# Reading a binder interface on Peptidase M15

A leucine sits on a short strand of bacterial Peptidase M15, our target, with both a helix and a strand of a small designed binder resting against it. We follow that binder through a series of swaps, comparing each design with the current lead. Every structure and outcome here comes from computation, not from measurement.

The target sequence: MKPRFGEHFLCEEFACPCCGVALMDRDFMIALNRLRALAGRPIWVNSGFRCFNHNYAIGGAPGSQHMAGRAADIIIVGLTLNEMVELAEQVDAFRDGGIGVYPKKGFIHVDSRGRRARWKE

The starting binder: QDILFELFLEVLSLMAEALAKKGISSLTEEEQEALQSITTIDEFKEFLKEVLGDEVENSDAFKKLFEEIEKNDGEGDDSIKILKNNYYIQFVPQ

The predicted pose of the binder on its target:
């Protein structure tokens, strides 16, 4: 059986494509599994952990929560971006953390940074 | 703000780069389990030596990072226990 981060996610879904490391904050993954349970539908992970080299190569922010294993870019299958945000707001760590909306790419970012942040790109 | 976390990320990144230069795309299941079992800096160094070979002891990059980790670890030797208790770590085949 392939290794998993909690009930709903394989570790490989979060691996940095550059180096293969999946280093994820424990409380973040508890929160993401709670979001998955709340949604009752598949969550696709477009980006999880990013090493420094990968984050730099794709133009990521120097303080990206992805490098701390506290973030994921996700799609909740079958939901609109607004519906995804509404569900993420119901999970304490994401309500009190970062939620970013990316209309052109069709995903949202969620993180557990410990302070509320909202953006649209 | 957690400099020990950032230093451990750099060690993992260097490990991944070294493995790629050797044409190794992933850790074995046994190596994965060993990585998740590490509790001390010395165990981490031994793990790197087993995975990368003896040349890791002579790498200035690894030496510098471990010196910084040890300088920031404090007397409790708790840095790796804290990392293990707060993070899930997996090395996934590419």
């Amino acid at each position: 059986m392939k290794p998993r981060f909690g009930e709903h996610f394989l570790c490989e879904e979060f691996a940095c494509p550059c180096c293969g490391v999946a280093l994820m904050d424990r409380d973040f993954m508890i929160a993401l599994n709670r979001l998955r349970a709340l949604a009752g539908r598949p969550i696709w992970v477009n980006s999880g952990f990013r090493c420094f080299n990968h984050n730099y190569a794709i133009g990521g922010a120097p303080g990206s929560q992805h490098m701390a294993g506290r973030a994921a870019d996700i799609i909740i299958v079958g939901l609109t971006l607004n519906e995804m945000v509404e569900l993420a707001e119901q999970v304490d760590a994401f309500r009190d953390g970062g939620i970013g909306v990316y209309p052109k790419k069709g995903f949202i970012h969620v993180d557990s940074r410990g302070r509320r942040a909202r953006w649209k790109e | 703000q957690d400099i020990l976390f950032e230093l451990f990320l750099e060690v993992l990144s260097l490990m991944a780069e070294a493995l790629a230069k050797k044409g190794i795309s992933s850790l074995t299941e046994e190596e994965q389990e060993a990585l998740q079992s590490i509790t001390t800096i010395d165990e981490f160094k031994e793990f790197l030596k087993e995975v990368l070979g003896d040349e890791v002891e002579n790498s200035d990059a690894f030496k510098k990072l471990f010196e910084e980790i040890e300088k920031n670890d404090g007397e409790g030797d708790d840095s790796i226990k804290i990392l293990k208790n707060n993070y899930y770590i997996q090395f996934v085949p590419q």

At the outset, the binder's first helix lies over the target's Val21, Leu23 and Phe49. The binder's last strand runs alongside target residues Gly20 to Arg26, joined to them by backbone hydrogen bonds.

## 1. Positions 87, 90 and 91

We swap the binder's tyrosine 87 to isoleucine, glutamine 90 to methionine and phenylalanine 91 to tyrosine. On the target, Tyr87 touches Leu23 through Asp25 and hydrogen-bonds to Arg70, Gln90 rests on Pro3, Phe5 and Cys11, and Phe91 covers Gly20 and Val21.

The design is predicted to bind more weakly, so we keep the start. No reliable placement emerges, and we cannot single out a cause.

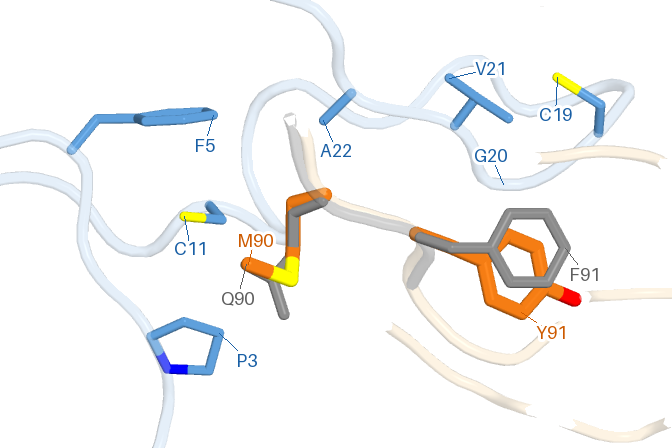
Glutamine 90 to methionine and phenylalanine 91 to tyrosine near the target's Pro3, Cys11 and Val21, with old side chains gray, new ones orange and target residues blue. In every panel, a dashed line is a polar contact in that particular model; the discussion ignores those that don't recur across predictions.

## 2. Position 84

Next comes lysine 84 to phenylalanine, at a helical position with no lasting target contact.

The predicted gain is large, and this becomes the current lead. Yet Phe84 makes no lasting contact either, while Leu9 and Ile89 slip off the target's Leu23 and Tyr87 loses its bond to the target's Arg70. The contacts do not explain the gain.

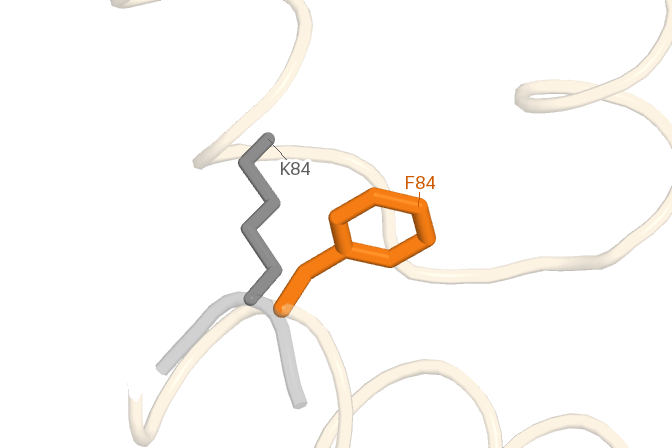
Lysine 84 to phenylalanine, with no target residue near enough to draw.

## 3. Positions 86, 88 and 90

Now we swap asparagine 86 to arginine, tyrosine 88 to glutamate and glutamine 90 to phenylalanine. Their backbones bond to the target's Arg26, Met24 and Ala22, respectively. Tyr88 also leans on the target's Phe5, Arg26 and Met29, and Gln90 lies by its Pro3 and Cys11.

This design outperforms the current lead in silico, and all three swaps carry forward. The backbone bonds survive. Arg86 forms a salt bridge with the target's Asp25, despite the like charge of its Arg70 nearby, and Glu88 forms one with its Arg26. Phe90 covers the target's Pro3, Cys11 and Glu12, and Leu9 and Ile89 return to its Leu23. Matched charges probably help, though the credit is shared.

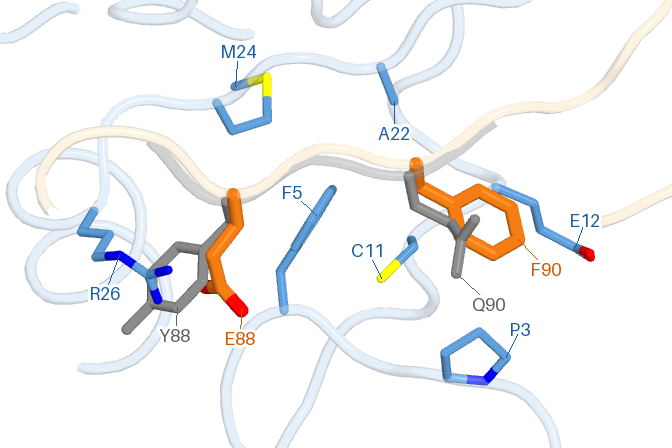
Glutamine 90 to phenylalanine and tyrosine 88 to glutamate, with the target's Pro3, Cys11, Glu12 and Arg26.

## 4. Positions 9, 20 and 48

Here we swap leucine 9 to arginine, alanine 20 to lysine and leucine 48 to methionine. Only Leu9 has steady target contacts, with Leu23 and Phe49.

We get a large predicted loss. Arg9 keeps those neighbors and bonds to the backbone of the target's Met67, but the binder's Phe8 leaves Leu23. The other new residues stay clear. A charge on this greasy patch is our likeliest suspect.

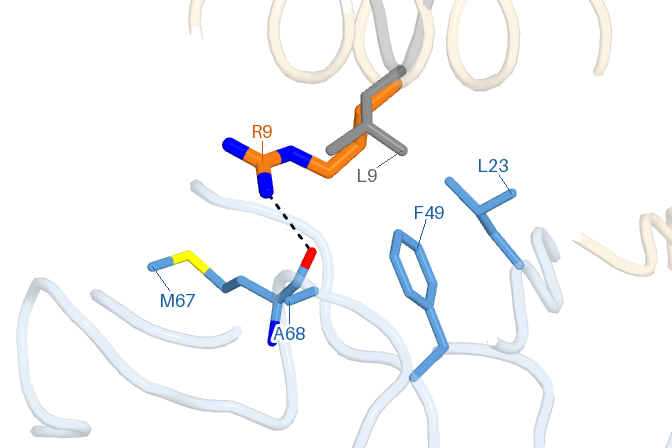
Leucine 9 to arginine beside the target's Leu23, Phe49 and Met67.

## 5. Positions 9, 20 and 85

We combine leucine 9 to arginine and alanine 20 to lysine with asparagine 85 to aspartate. Asn85 has a backbone-mediated hydrogen bond with the target's Arg26.

The predicted effect is strongly negative. Asp85 keeps that bond, and Lys20 only grazes the target's Cys18. The binder's Phe5 lets go of the target's Leu23 and Ala68, and Leu12 leaves its Val21, suggesting a disturbed first helix.

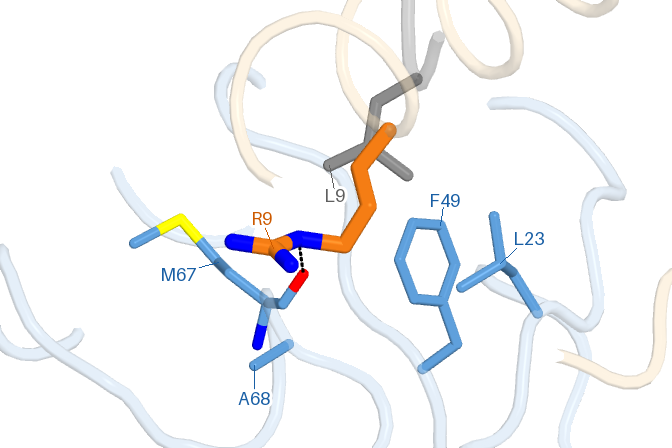
Leucine 9 to arginine, with the target's Leu23, Met67 and Ala68.

## 6. Positions 17, 82 and 85

We try glutamate 17 to leucine, isoleucine 82 to aspartate and asparagine 85 to aspartate. Only Asn85 engages the target, at Arg26.

Predicted binding is essentially unchanged, and the current lead stays. Asp85 preserves the bond, plausibly because it runs through the backbone, and the other two remain off the interface.

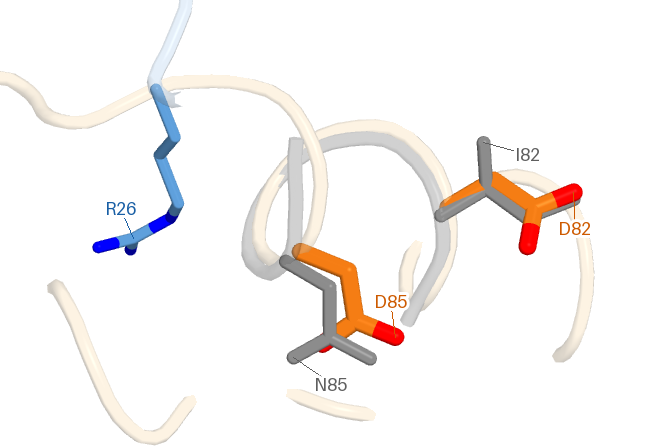
Asparagine 85 to aspartate and isoleucine 82 to aspartate, with the target's Arg26.

## 7. Position 88

Take glutamate 88 to methionine. The glutamate lies against the target's Phe5 and pairs with its Arg26.

The design underperforms in silico. Met88 keeps the packing and backbone bond and even reaches the target's Met29, but the salt bridge is gone. Charge pairing seems worth more here than added nonpolar contact.

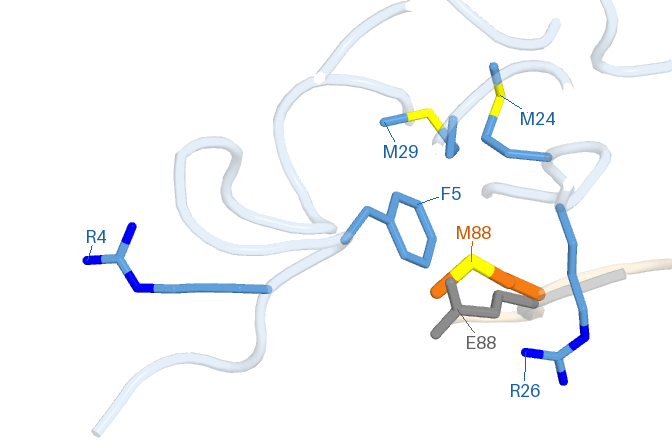
Glutamate 88 to methionine among the target's Phe5, Arg26 and Met29.

## 8. Position 9

Now leucine 9 to arginine stands alone, replacing the side chain that covers the target's Leu23 and Phe49.

It is predicted to bind much more weakly. Arg9 touches both and bonds to the backbone of the target's Met67, but that bond probably cannot repay the cost of partly burying a charge. This swap could by itself account for designs 4 and 5.

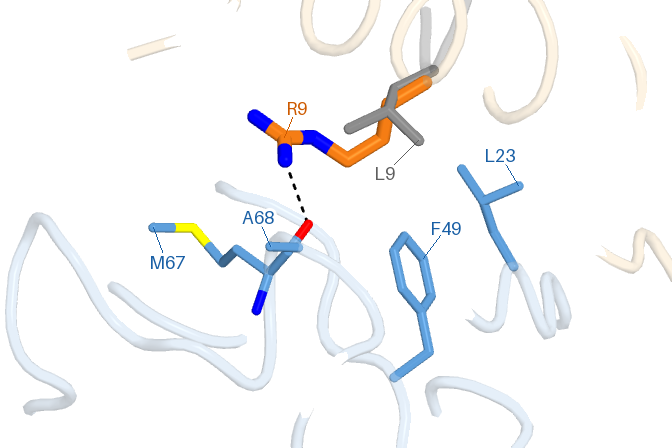
Leucine 9 to arginine against the target's Leu23 and Phe49.

## 9. Position 17

We make glutamate 17 to leucine by itself, at a helical position clear of the target.

The predicted effect is neutral, so we leave it behind. Leu17 finds no partner either, which likely explains the indifference.

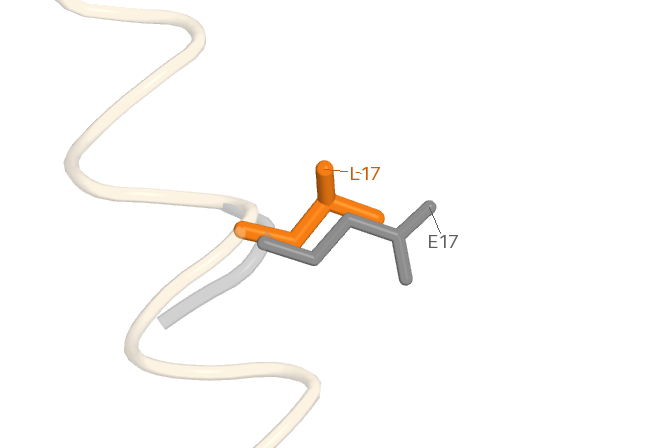
Glutamate 17 to leucine, with no target residue within drawing range.

## 10. Positions 9, 86 and 92

We swap leucine 9 to lysine, arginine 86 to asparagine and valine 92 to isoleucine. On the target, Leu9 covers Leu23 and Phe49, Arg86 pairs with Asp25, and Val92 rests on Glu12 and Ala15.

A large predicted loss follows, with no dependable binding arrangement. Another charge at position 9 and the removal of a salt bridge are both plausible causes.

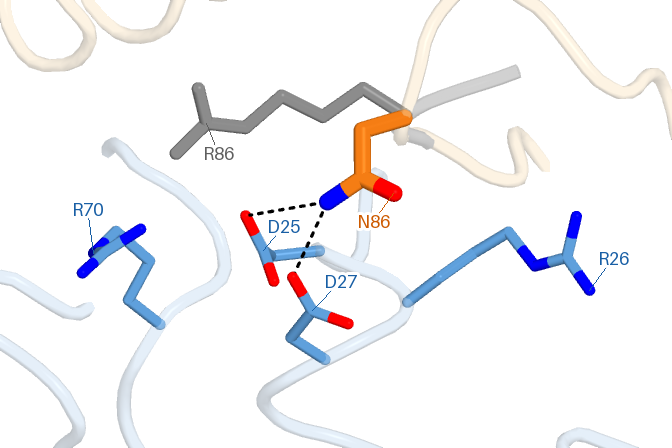
Arginine 86 to asparagine near the target's Asp25, Arg26 and Arg70.

## 11. Position 92

Consider valine 92 to asparagine. Just past the binder's strand, this valine touches the target's Glu12 and Ala15 and bonds backbone to backbone with its Gly20.

The design underperforms badly in silico. Asn92 keeps the backbone bond but loses the side-chain packing, and Leu9 leaves the target's Leu23. A nonpolar group apparently anchors this end of the strand.

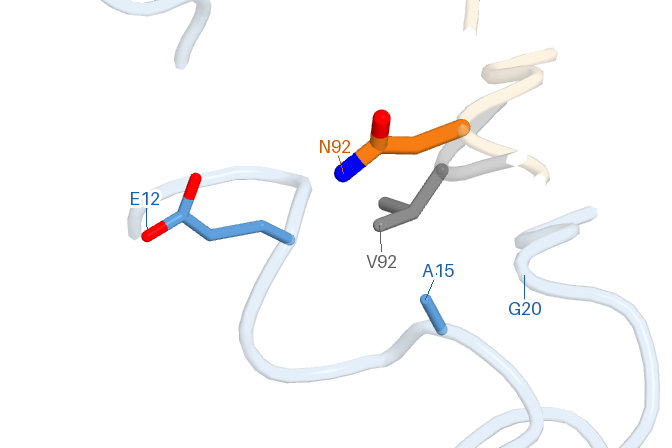
Valine 92 to asparagine, with the target's Glu12, Ala15 and Gly20.

## 12. Positions 9, 36 and 86

We pair leucine 9 to arginine with glutamine 36 to lysine and arginine 86 to lysine. On the target, Leu9 sits on Leu23 and Phe49, Gln36 brushes Arg26, and Arg86 bridges to Asp25.

The predicted effect is sharply negative. Lys86 keeps the salt bridge and Lys36 stands clear, but the binder's Phe5 and Leu12 lose packing, as in design 5. Arg9 is probably sufficient explanation.

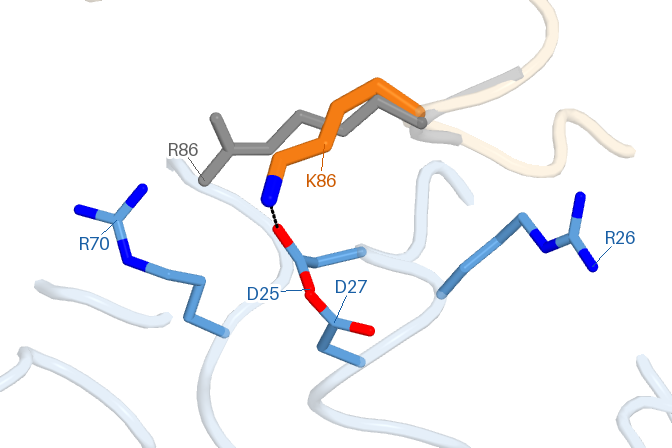
Arginine 86 to lysine beside the target's Asp25 and Arg70.

## 13. Position 10

Next is glutamate 10 to asparagine, a neighbor of Leu9 with no regular target contact.

Predicted binding holds about level, and we keep the current lead. Asn10 also stays off the target, so its chemistry probably matters little, although Leu9 loses touch with the target's Leu23.

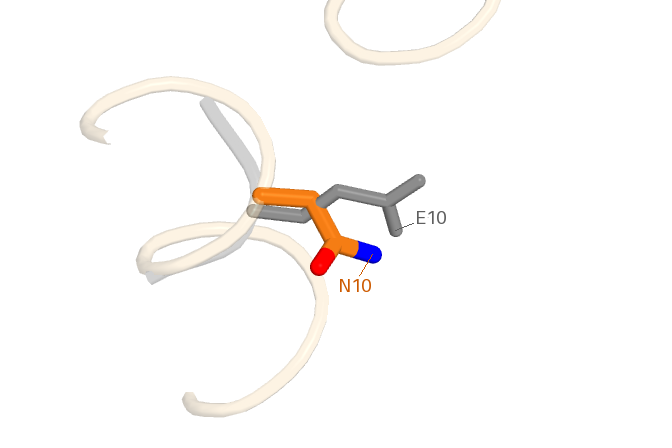
Glutamate 10 to asparagine, with no target residue close enough to show.

## 14. Position 5

We swap the binder's phenylalanine 5 to isoleucine. Its ring rests on the target's Leu23 and Ala68.

This is predicted to bind far more weakly. Ile5 holds neither contact. Being hydrophobic is apparently not enough, and the position seems to need the ring's reach.

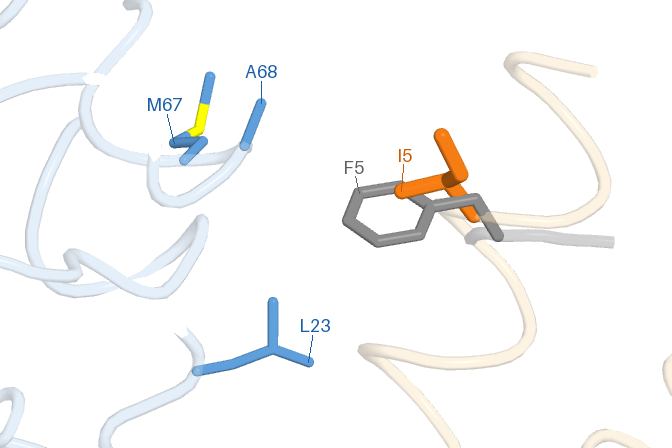
Phenylalanine 5 to isoleucine near the target's Leu23 and Ala68.

## 15. Positions 9, 84 and 91

We try leucine 9 to aspartate, phenylalanine 84 to tyrosine and phenylalanine 91 to tyrosine. On the target, Leu9 covers Leu23 and Phe49, Phe91 covers Val21, and Phe84, in the current lead, has a backbone-mediated bond with Arg26.

The predicted loss is large, and the binder finds no convincing position. A charge of either sign may be unwelcome at position 9, though the tyrosines could contribute.

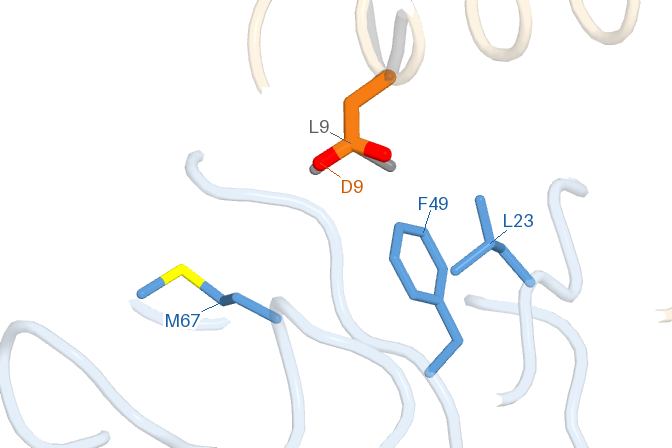
Leucine 9 to aspartate, laid onto the earlier design's pose beside the target's Leu23, Phe49 and Met67.

## 16. Positions 12, 89 and 90

We swap leucine 12 to phenylalanine, isoleucine 89 to leucine and phenylalanine 90 to tyrosine. On the target, Leu12 spans Val21 and Leu23, Ile89 touches Leu23, and Phe90 covers Pro3, Cys11 and Glu12.

The design greatly underperforms in silico. Leu89 and Tyr90 keep their partners, but Phe12 misses the target's Val21 and Phe8 comes off its Leu23. The bulkier ring may unsettle the helix, though no swap is isolated.

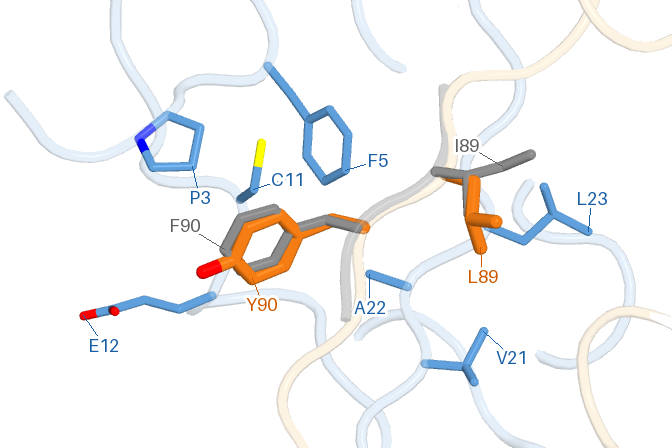
Phenylalanine 90 to tyrosine and isoleucine 89 to leucine, with the target's Pro3, Cys11 and Leu23.

## 17. Positions 84, 86 and 88

We swap phenylalanine 84 to aspartate, arginine 86 to lysine and glutamate 88 to arginine. All three old residues interact with the target's Arg26, and Arg86 also pairs with its Asp25.

The predicted effect is heavily negative, and no trustworthy complex forms. Arg88 would face the target's Arg26 with a like charge, and losing Phe84 may add to the damage.

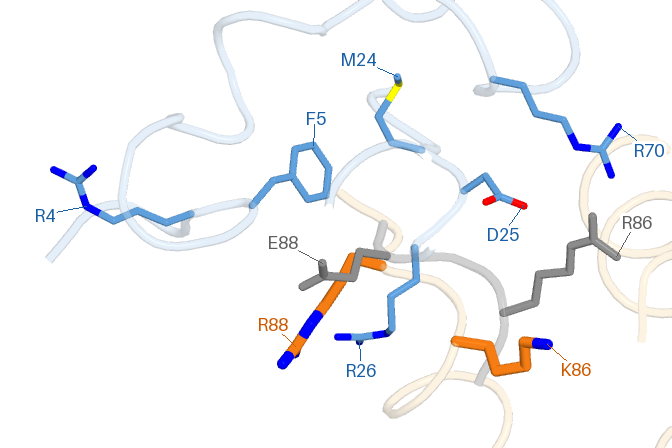
Glutamate 88 to arginine and arginine 86 to lysine, with the target's Asp25, Arg26 and Arg70.

## What this target wants

Design 3 is the best overall, carrying Phe84, Arg86, Glu88 and Phe90. It is predicted to bind far more tightly than the start, with a confidently modelled interface.

Its sequence: QDILFELFLEVLSLMAEALAKKGISSLTEEEQEALQSITTIDEFKEFLKEVLGDEVENSDAFKKLFEEIEKNDGEGDDSIKILFNRYEIFFVPQ

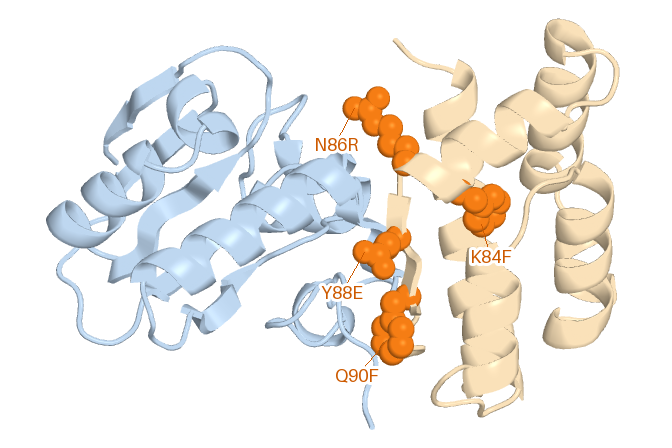
The final complex, with the target pale blue, the binder pale orange and side chains that differ from the start as orange spheres.

The predictions favor a strand whose backbone bonds to the target's Gly20, Ala22, Met24 and Arg26, beside a nonpolar cover for its Val21 and Leu23. The binder supplies that cover with Phe5, Phe8, Leu9, Leu12, Tyr87, Ile89 and Phe91. Single swaps support a large ring at binder position 5, an uncharged hydrophobe at 9, a compact nonpolar group at 92 and a negative charge at 88, facing the target's Arg26.

Phenylalanine at 84 is favored for reasons the contacts leave open. A positive charge at 86 and a ring at 90 fit their surroundings, but are supported only in combination. Binder positions 10 and 17 appear tolerant. The predictions argue against a charge at 9, a smaller side chain at 5, a polar one at 92, and giving up the salt bridge at 88.